# Fitting an antibody to an OmpR/PhoB-type domain

A surface that mixes exposed hydrocarbon, charged side chains and open backbone poses a chemical problem: a partner must cover the apolar parts while compensating the polar groups for the water they lose. Here that surface belongs to an OmpR/PhoB-type domain-containing protein from Faecalibacterium, and the partner is an antibody Fv.

Target sequence, possibly one domain of the protein: MQAKRLCAHGVQLELDCNRVWVDGREVNLTETEYKILRLLMQNPQRIFPVQTLYELVWNEPYYYVSNGTVMVHIRNLRTKIEEDPQSPRRICTVWGKGYHFANGGEDDHE

Starting antibody: VH: QVQLQETGGGLVQPGASMKLSCKASGFSLTGSSVYWVRQRPGQGLEWVAWIDFHLGLKDYNDKVKGRATITRDTSSNTAYLQMSSLTSEDTAVYYCARLLDDLDYWGQGTTVTVSS VL: DIVLTQTPLTLPVSPGQRATISCRASQSLDDGGYSLLQWYQQKPGQPPKLLVYWVSNLESGVPARFSGSGSGTDFTLTIHPVEPEDFATYFCQQYDWYTLTFGGGTKLEIK

In silico complex, binder last:
């Protein structure tokens, strides 16, 4: 049993339940937003193509009809965890490749 | 005061090279991409090249592949487009635009005229 | 590549009336209940300005007289009522993560 938090770039996320803090303030994410954030933070070096991210988070096969679904949830997630959603530093887009969490470099110590 | 500013346009000879700059101010390009989009006189819009500011991944329209180079400087928040072997078909207004989920911020454009 | 065909090429309307501009894609843009189809306005000597993203969502600061709709291959931008500042050229644009293309444009002109 592991009751651990992922911590990076001012974001703290509990692995076991939907509890997330940004710069010490708890934020309310939907289950889908939480699962996206958890997946990205668990794999900080990995770029997730839209198809892969959809299949892992929704547990459904991808058939090109899912890009908009992922993009809507990424946009909503950014409004909740980015200091400026128009200049994201936590949830990054690589056009033509997918999404990733910002690479390491800052440690958050509480 | 979000702004994109293109520079580097002007009159050039056929076969010459050009280098265009796109500087962003009021926001960071980190985490997003820059597209160069051109508009020939009386024509619609055509993408030229894009570059991702985080990882530096890039791609080019087939019409310019082999003679175009897109680069970025993250410290100066600036993207560059260099093209060689220019022809009259490259005469256009060149815009840079920020892509995050859509092309939401656009510069005023810089005009490149290729004439003998 | 996906081809976007706009109709009409030129649309004369009087201020106060309804303008309807069509964009047809060479293949379906449907993606999980969303389509990545945008509308831009361009006035002479100015860059394009984003009006509508993902078919029907208004960009911040865009007046409510603009609306977008459609699905599959058929999309529409509606302006009602048309105001004097709306006379411009309108472009649709799509991307599916791998390609980005624009429609040929529709010029909205005073009647």
């Amino acid at each position: 049993m592991q009751a651990k938090r992922l911590c990076a770039h001012g974001v703290q996320l509990e692995l076991d339940c939907n509890r997330v803090w940004v710069d010490g303030r708890e934020v309310n994410l939907t289950e889908t937003e939480y699962k996206i954030l958890r997946l990205l933070m668990q794999n900080p070096q990995r770029i997730f193509p839209v198809q892969t991210l959809y299949e892992l988070v929704w547990n459904e096969p991808y058939y090109y009809v899912s890009n908009g679904t992922v993009m809507v949830h990424i946009r909503n997630l950014r409004t909740k965890i980015e200091e400026d959603p128009q200049s994201p530093r936590r949830i990054c887009t690589v056009w033509g490749k997918g999404y990733h969490f910002a690479n390491g470099g800052e440690d958050d110590h509480e | 005061q979000v702004q994109l500013q293109e520079t580097g346009g002007g009159l050039v000879q056929p076969g010459a090279s050009m280098k265009l700059s796109c500087k962003a101010s009021g926001f960071s390009l980190t985490g997003s991409s820059v597209y160069w989009v051109r508009q020939r006189p009386g024509q619609g819009l055509e993408w030229v090249a894009w570059i991702d500011f985080h990882l530096g991944l890039k791609d080019y329209n087939d019409k310019v592949k082999g003679r175009a180079t897109i680069t970025r400087d993250t410290s100066s928040n600036t993207a560059y487009l260099q093209m060689s072997s220019l022809t009259s078909e490259d005469t256009a207004v060149y815009y840079c635009a920020r892509l995050l989920d859509d092309l939401d911020y656009w510069g005023q454009g810089t005009t490149v005229t290729v004439s003998s | 590549d996906i081809v976007l065909t706009q109709t009409p090429l030129t649309l004369p309307v009087s201020p106060g009336q309804r303008a309807t501009i069509s964009c047809r894609a060479s293949q379906s843009l449907d993606d999980g209940g969303y389509s990545l189809l945008q509308w831009y306005q361009q006035k002479p000597g100015q860059p394009p300005k984003l009006l509508v993203y993902w078919v029907s969502n208004l960009e911040s600061g865009v007046p409510a007289r603009f609306s977008g709709s459609g699905s599959g291959t058929d999309f529409t931008l509606t302006i009602h009522p048309v105001e004097p500042e709306d006379f411009a050229t309108y472009f649709c644009q799509q991307y599916d993560w791998y390609t980005l293309t624009f429609g040929g444009g529709t010029k909205l002109e005073i009647k």

All structures are computer models, and every binding effect is predicted from them rather than measured. Numbering runs sequentially along each chain, not by an antibody convention. Each trial modifies the baseline, the best design up to that point.

## Trial 1: heavy-chain T30->Y

This replacement is predicted to strengthen binding greatly. The starting antibody has no reliable placement on the target, whereas the new tyrosine in CDR-H1 rests against target R89 and C92. Its broad ring plausibly covers surface that threonine is too short to reach. The variant becomes the baseline.

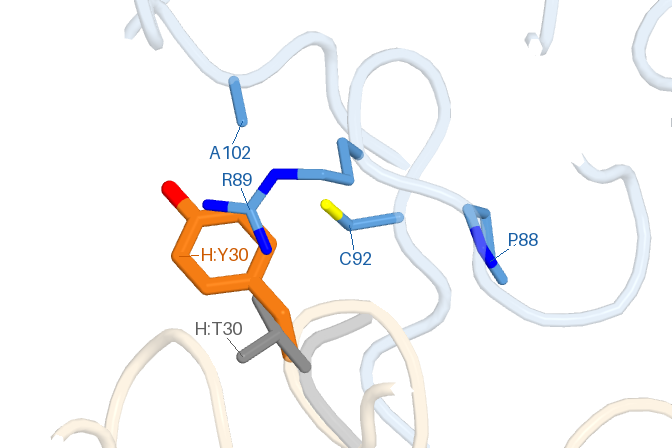
Heavy-chain T30->Y near target P88, R89, C92 and A102, with the old side chain gray, the new one orange and the target blue. Dashes in these pictures mark polar contacts in a single prediction; the discussion ignores those that don't recur across predictions.

## Trial 2: heavy-chain S32->W, D52->S, L55->V; light-chain Y98->Q

Computed binding falls sharply with these replacements. In the baseline, heavy-chain L55 touches target I47, V94 and H100, heavy-chain D52 meets target V94, and light-chain Y98 meets target G96. The variant cannot be placed reliably and is dropped. A shortened leucine, or tryptophan crowding target T93, could be responsible.

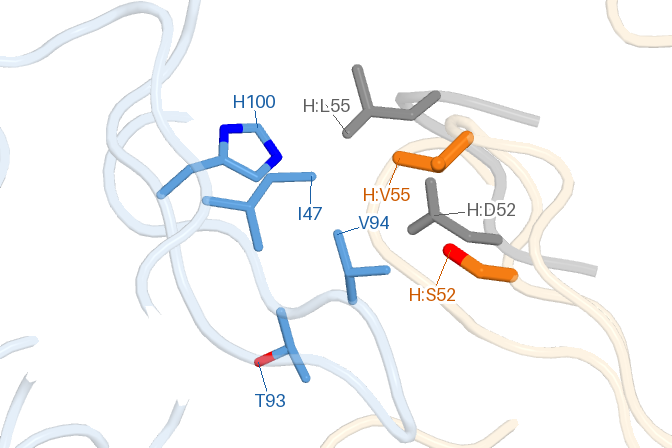
Heavy-chain L55->V and D52->S with target I47, T93, V94 and H100.

## Trial 3: heavy-chain L99->I; light-chain D96->S

The calculation favors this pair, and both are kept. Isoleucine, like leucine, lies against target W95. The serine gives up a glancing contact with target N67, and light-chain W97 leaves target M71. The gain may reflect a better-fitting branch or the removal of a poorly compensated charge.

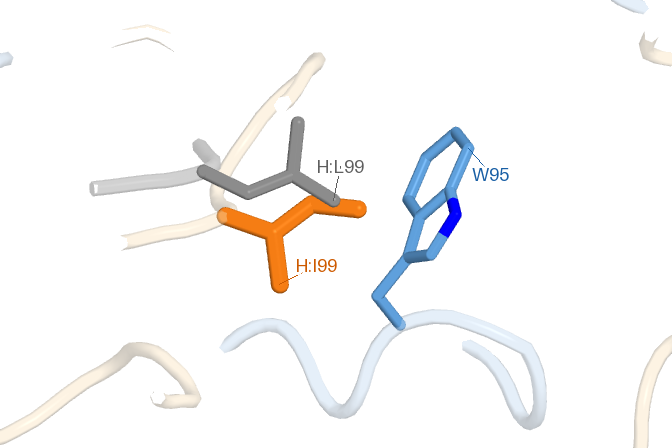
Heavy-chain L99->I beside target W95.

## Trial 4: heavy-chain S32->T, D52->R, L57->R

These replacements are predicted to weaken binding greatly, so the baseline stands. The original serine grazes target T93, while the aspartate and leucine touch target V94 and K97, respectively. No dependable complex emerges afterward, perhaps because two long, positive arginines sit poorly near a lysine.

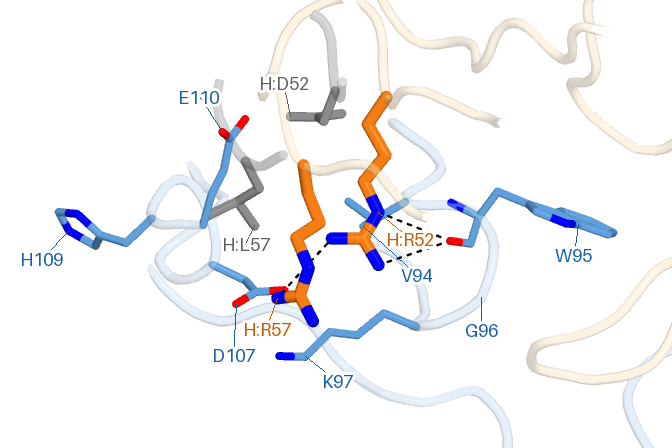
Heavy-chain D52->R and L57->R with target V94, W95, G96 and K97.

## Trial 5: heavy-chain I99->L; light-chain Y95->H

Computed binding goes down, and the pair is discarded. Both positions touch target W95 before and after, so the contacts alone do not explain the loss. The smaller, more polar histidine or the restored leucine may fit the indole ring less well.

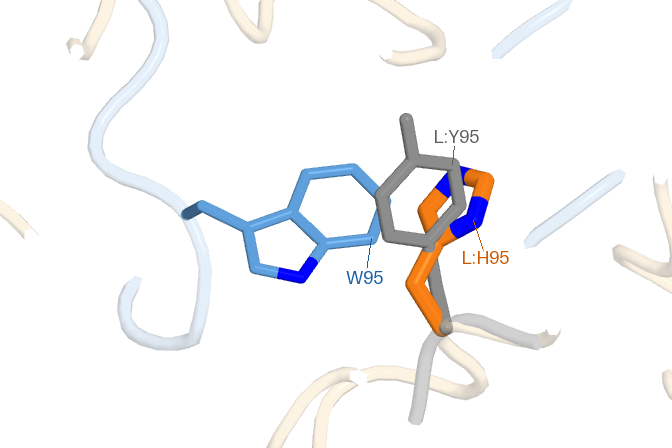
Light-chain Y95->H beside target W95, with the old binder overlaid on the new pose.

## Trial 6: heavy-chain F27->L; light-chain W97->D

This pair is predicted to strengthen binding and joins the baseline. Phenylalanine only brushes target Q86 and S87, whereas leucine settles against Q86. The light-chain tryptophan touches target V50, but its successor has no lasting partner. Closer seating of CDR-H1 may outweigh that loss, although neither replacement is tested alone.

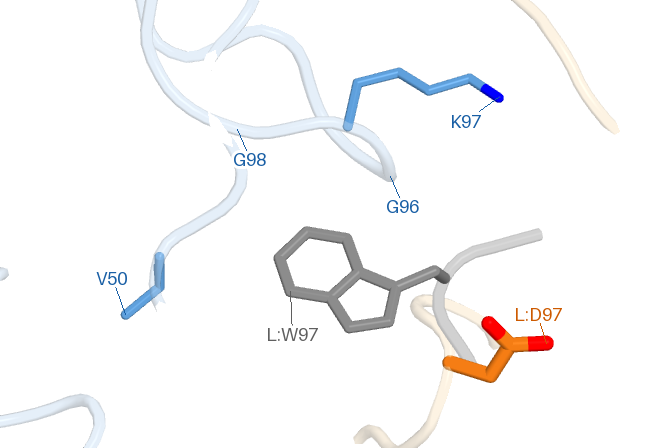
Light-chain W97->D with target V50, G96, K97 and G98.

## Trial 7: heavy-chain L57->W, I99->E; light-chain Y34->W

The calculation disfavors this set, leaving the baseline unchanged. Heavy-chain position 57 moves from target V94 to K97, H109 and E110, and light-chain position 34 from target S66 to V50, G96 and G98. Heavy-chain L27 loses target Q86. The new aromatic contacts may not repay these losses or the cost of placing glutamate's charge against target W95.

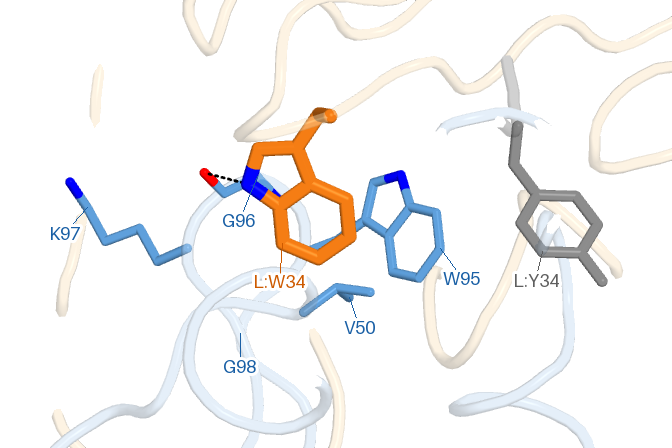
Light-chain Y34->W near target V50, G96 and G98, with the old binder overlaid on the new pose.

## Trial 8: heavy-chain Y30->D, L100->P, D102->S

Computed binding drops steeply, and nothing is retained. The replacements remove the tyrosine covering target R89 and C92 and the leucine against target R78 and P88; heavy-chain D102 has no persistent contact to lose. The variant lacks a trustworthy placement, plausibly because two packing groups vanish while proline constrains CDR-H3.

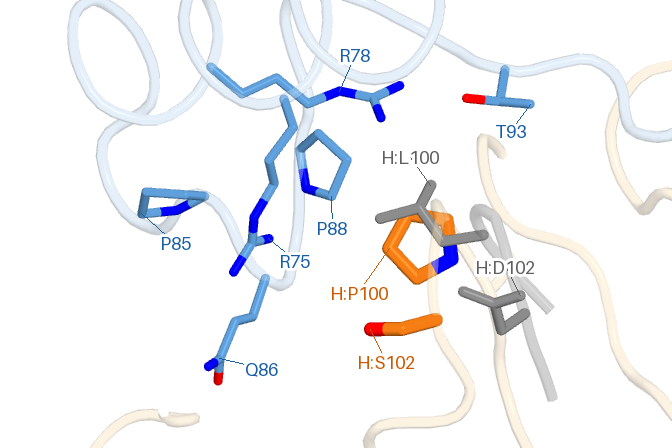
Heavy-chain L100->P and D102->S with target R75, R78, Q86 and P88.

## Trial 9: heavy-chain G31->A, S33->L

This pair is strongly disfavored by the calculation and set aside. In the baseline, the glycine makes backbone-to-backbone hydrogen bonds with target P88 and T93, while the serine skims target T93 and W95. Added bulk at either position could prevent that close approach, though the modelled variant is too uncertain to show how.

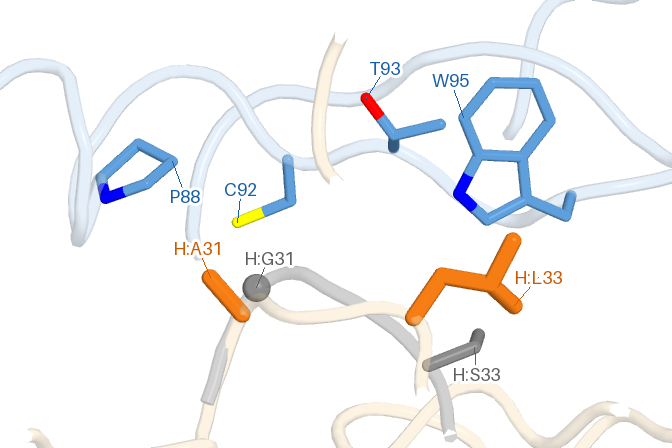
Heavy-chain G31->A and S33->L with target P88, C92, T93 and W95.

## Trial 10: heavy-chain W50->I; light-chain G32->N, W54->I, Y98->I

Computed binding goes up, and all four replacements carry forward. Where glycine only grazes the target, asparagine lies against target Y63 and hydrogen-bonds to the V65 backbone. Heavy-chain I50 preserves contact with target W95, to which light-chain D97 gains a backbone hydrogen bond.

Light-chain position 54 releases target G68 and M71, and light-chain position 98 loosens from target W95 and G96. Trimming three aromatics may let the new polar contacts form.

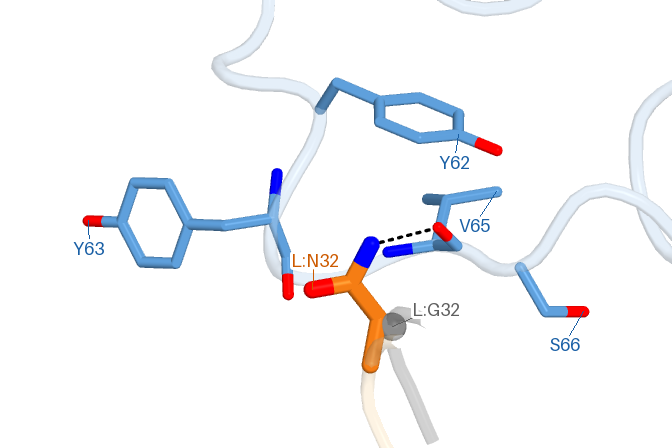
Light-chain G32->N with target Y62, Y63, V65 and S66.

## Trial 11: heavy-chain S33->D

This replacement is predicted to weaken binding and is not kept. Serine lightly touches target T93, V94 and W95; aspartate presses against the latter two and hydrogen-bonds to the W95 backbone. Stripping water from a carboxylate probably costs more than the added contacts return.

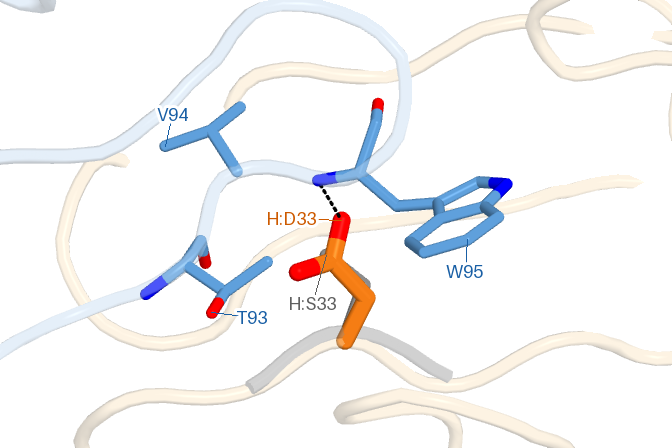
Heavy-chain S33->D with target T93, V94 and W95.

## Trial 12: heavy-chain D52->S, H54->S; light-chain G33->F

The calculation favors this combination, which becomes the baseline. Heavy-chain S52 keeps the contact with target V94 without a charge. Heavy-chain S54 still touches target C92 but trades histidine's packing against target H100 and A102 for a hydrogen bond to H100. Light-chain F33 reaches target V50, where glycine has no partner.

Elsewhere, heavy-chain L57 meets target V94 and light-chain Y34 meets target G96, while light-chain D97 loses its hydrogen bond. Smaller CDR-H2 residues and added apolar cover may both contribute.

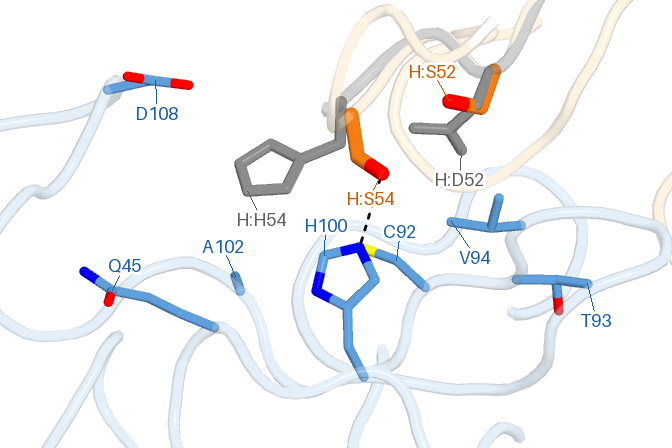
Heavy-chain H54->S and D52->S with target C92, V94, H100 and A102.

## Trial 13: heavy-chain Y30->T, I50->W, I99->L; light-chain F33->A

Predicted binding weakens markedly, so the baseline holds. Threonine keeps target R89 but loses C92, tryptophan shifts from target W95 to V94 and K97, and leucine stays on W95. Alanine exchanges target V50 for packing and a backbone hydrogen bond with target Y62.

Heavy-chain S28, Y35 and L100 also lose target R89, W95 and Q86, respectively. A new salt bridge between heavy-chain D102 and target R75 apparently cannot offset such widespread disruption.

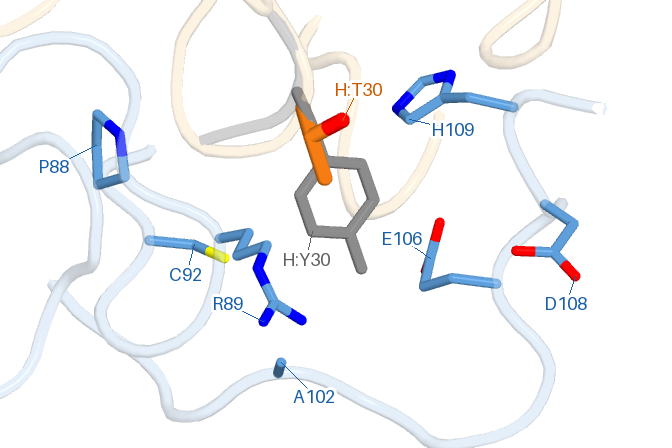
Heavy-chain Y30->T with target P88, R89, C92 and A102.

## Trial 14: heavy-chain Y30->V, S54->F, R98->T

The calculation strongly disfavors these replacements, and none is adopted. They remove the ring against target R89 and C92, the hydroxyl at target H100, and the arginine that hydrogen-bonds to target Q86 and its backbone. Without a reliable model of the variant, the loss cannot be apportioned.

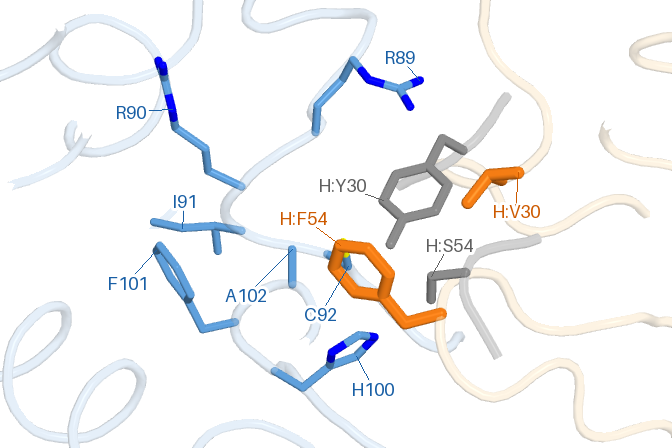
Heavy-chain S54->F and Y30->V near target R89, C92 and H100, with the variant overlaid on the earlier pose.

## Trial 15: heavy-chain S52->T, I99->Q; light-chain D30->S, Y34->Q

Computed binding is essentially unchanged, and the baseline remains. Heavy-chain T52 and Q99 maintain contact with target V94 and W95, respectively. Light-chain S30 gains a backbone hydrogen bond to target Y64, and light-chain Q34 leaves target G96 to make one with N67. Heavy-chain D101 gains target R75, while heavy-chain L57 and L100 lose target V94 and R78. Gains and losses may cancel.

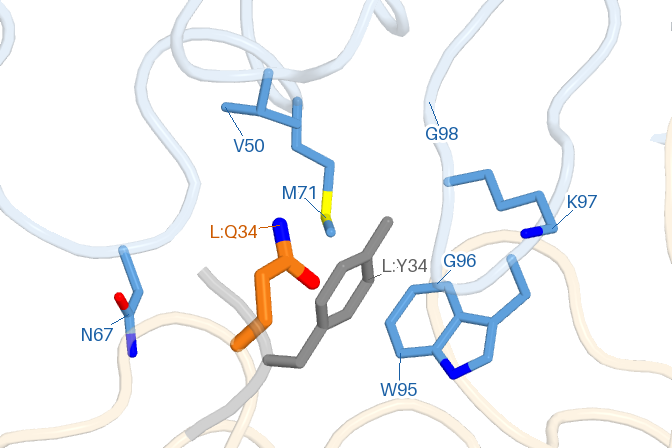
Light-chain Y34->Q with target V50, N67, W95 and G96.

## Trial 16: heavy-chain D104->P; light-chain L29->P

The calculation is about neutral toward these prolines, and neither is kept. The aspartate only brushes target Q86, and neither the leucine nor the prolines engage the target consistently. Their peripheral location may explain the tolerance. Heavy-chain Y35 gains a hydrogen bond to target W95 without evident net benefit.

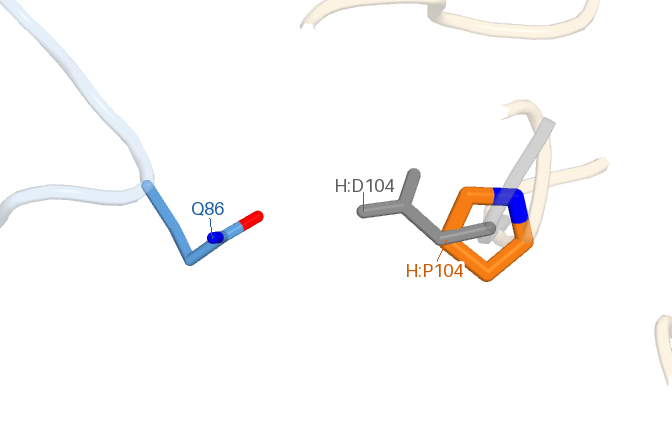
Heavy-chain D104->P beside target Q86.

## What the target asks of a binder

The best design comes from trial 12 and is predicted to bind far more strongly than the start, with a confidently modelled interface. It carries heavy-chain F27->L, T30->Y, W50->I, D52->S, H54->S and L99->I, with light-chain G32->N, G33->F, W54->I, D96->S, W97->D and Y98->I.

Final antibody: VH: QVQLQETGGGLVQPGASMKLSCKASGLSLYGSSVYWVRQRPGQGLEWVAIISFSLGLKDYNDKVKGRATITRDTSSNTAYLQMSSLTSEDTAVYYCARILDDLDYWGQGTTVTVSS VL: DIVLTQTPLTLPVSPGQRATISCRASQSLDDNFYSLLQWYQQKPGQPPKLLVYIVSNLESGVPARFSGSGSGTDFTLTIHPVEPEDFATYFCQQYSDITLTFGGGTKLEIK

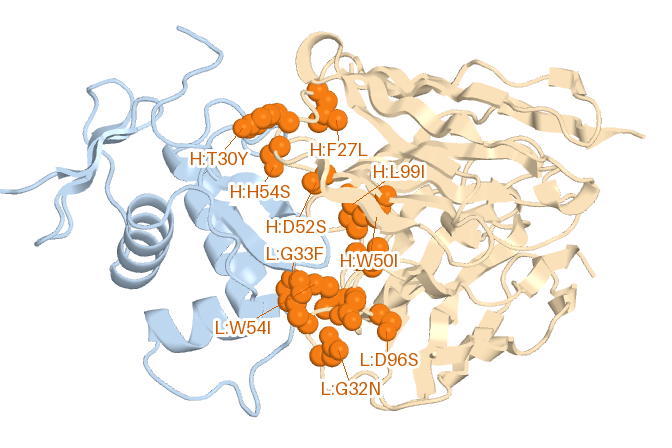
The final complex, with the target pale blue, the binder pale orange and side chains that differ from the start as orange spheres.

The predictions favor an interface led by the heavy chain. The clearest preference, isolated by a single replacement, is tyrosine at heavy-chain position 30, against target R89 and C92. Beside it, heavy-chain G31 pairs with the target backbone. Small, neutral residues appear to suit heavy-chain positions 33, 52 and 54, facing the target's strands.

Apolar cover surrounds these contacts in the favored model. Heavy-chain Y35, I50 and I99 and light-chain Y95 gather around target W95. Heavy-chain L55 and L57 cover target I47 and V94, and light-chain F33 covers target V50. In CDR-H3, heavy-chain R98 hydrogen-bonds to target Q86, heavy-chain L100 rests on target R78 and P88, and heavy-chain D101 forms a salt bridge with target R75.

The predictions discourage aspartate at heavy-chain position 33. Less certainly, because the replacements come in groups, they also discourage added bulk at heavy-chain positions 31 to 33 and charge at heavy-chain positions 52, 57 and 99.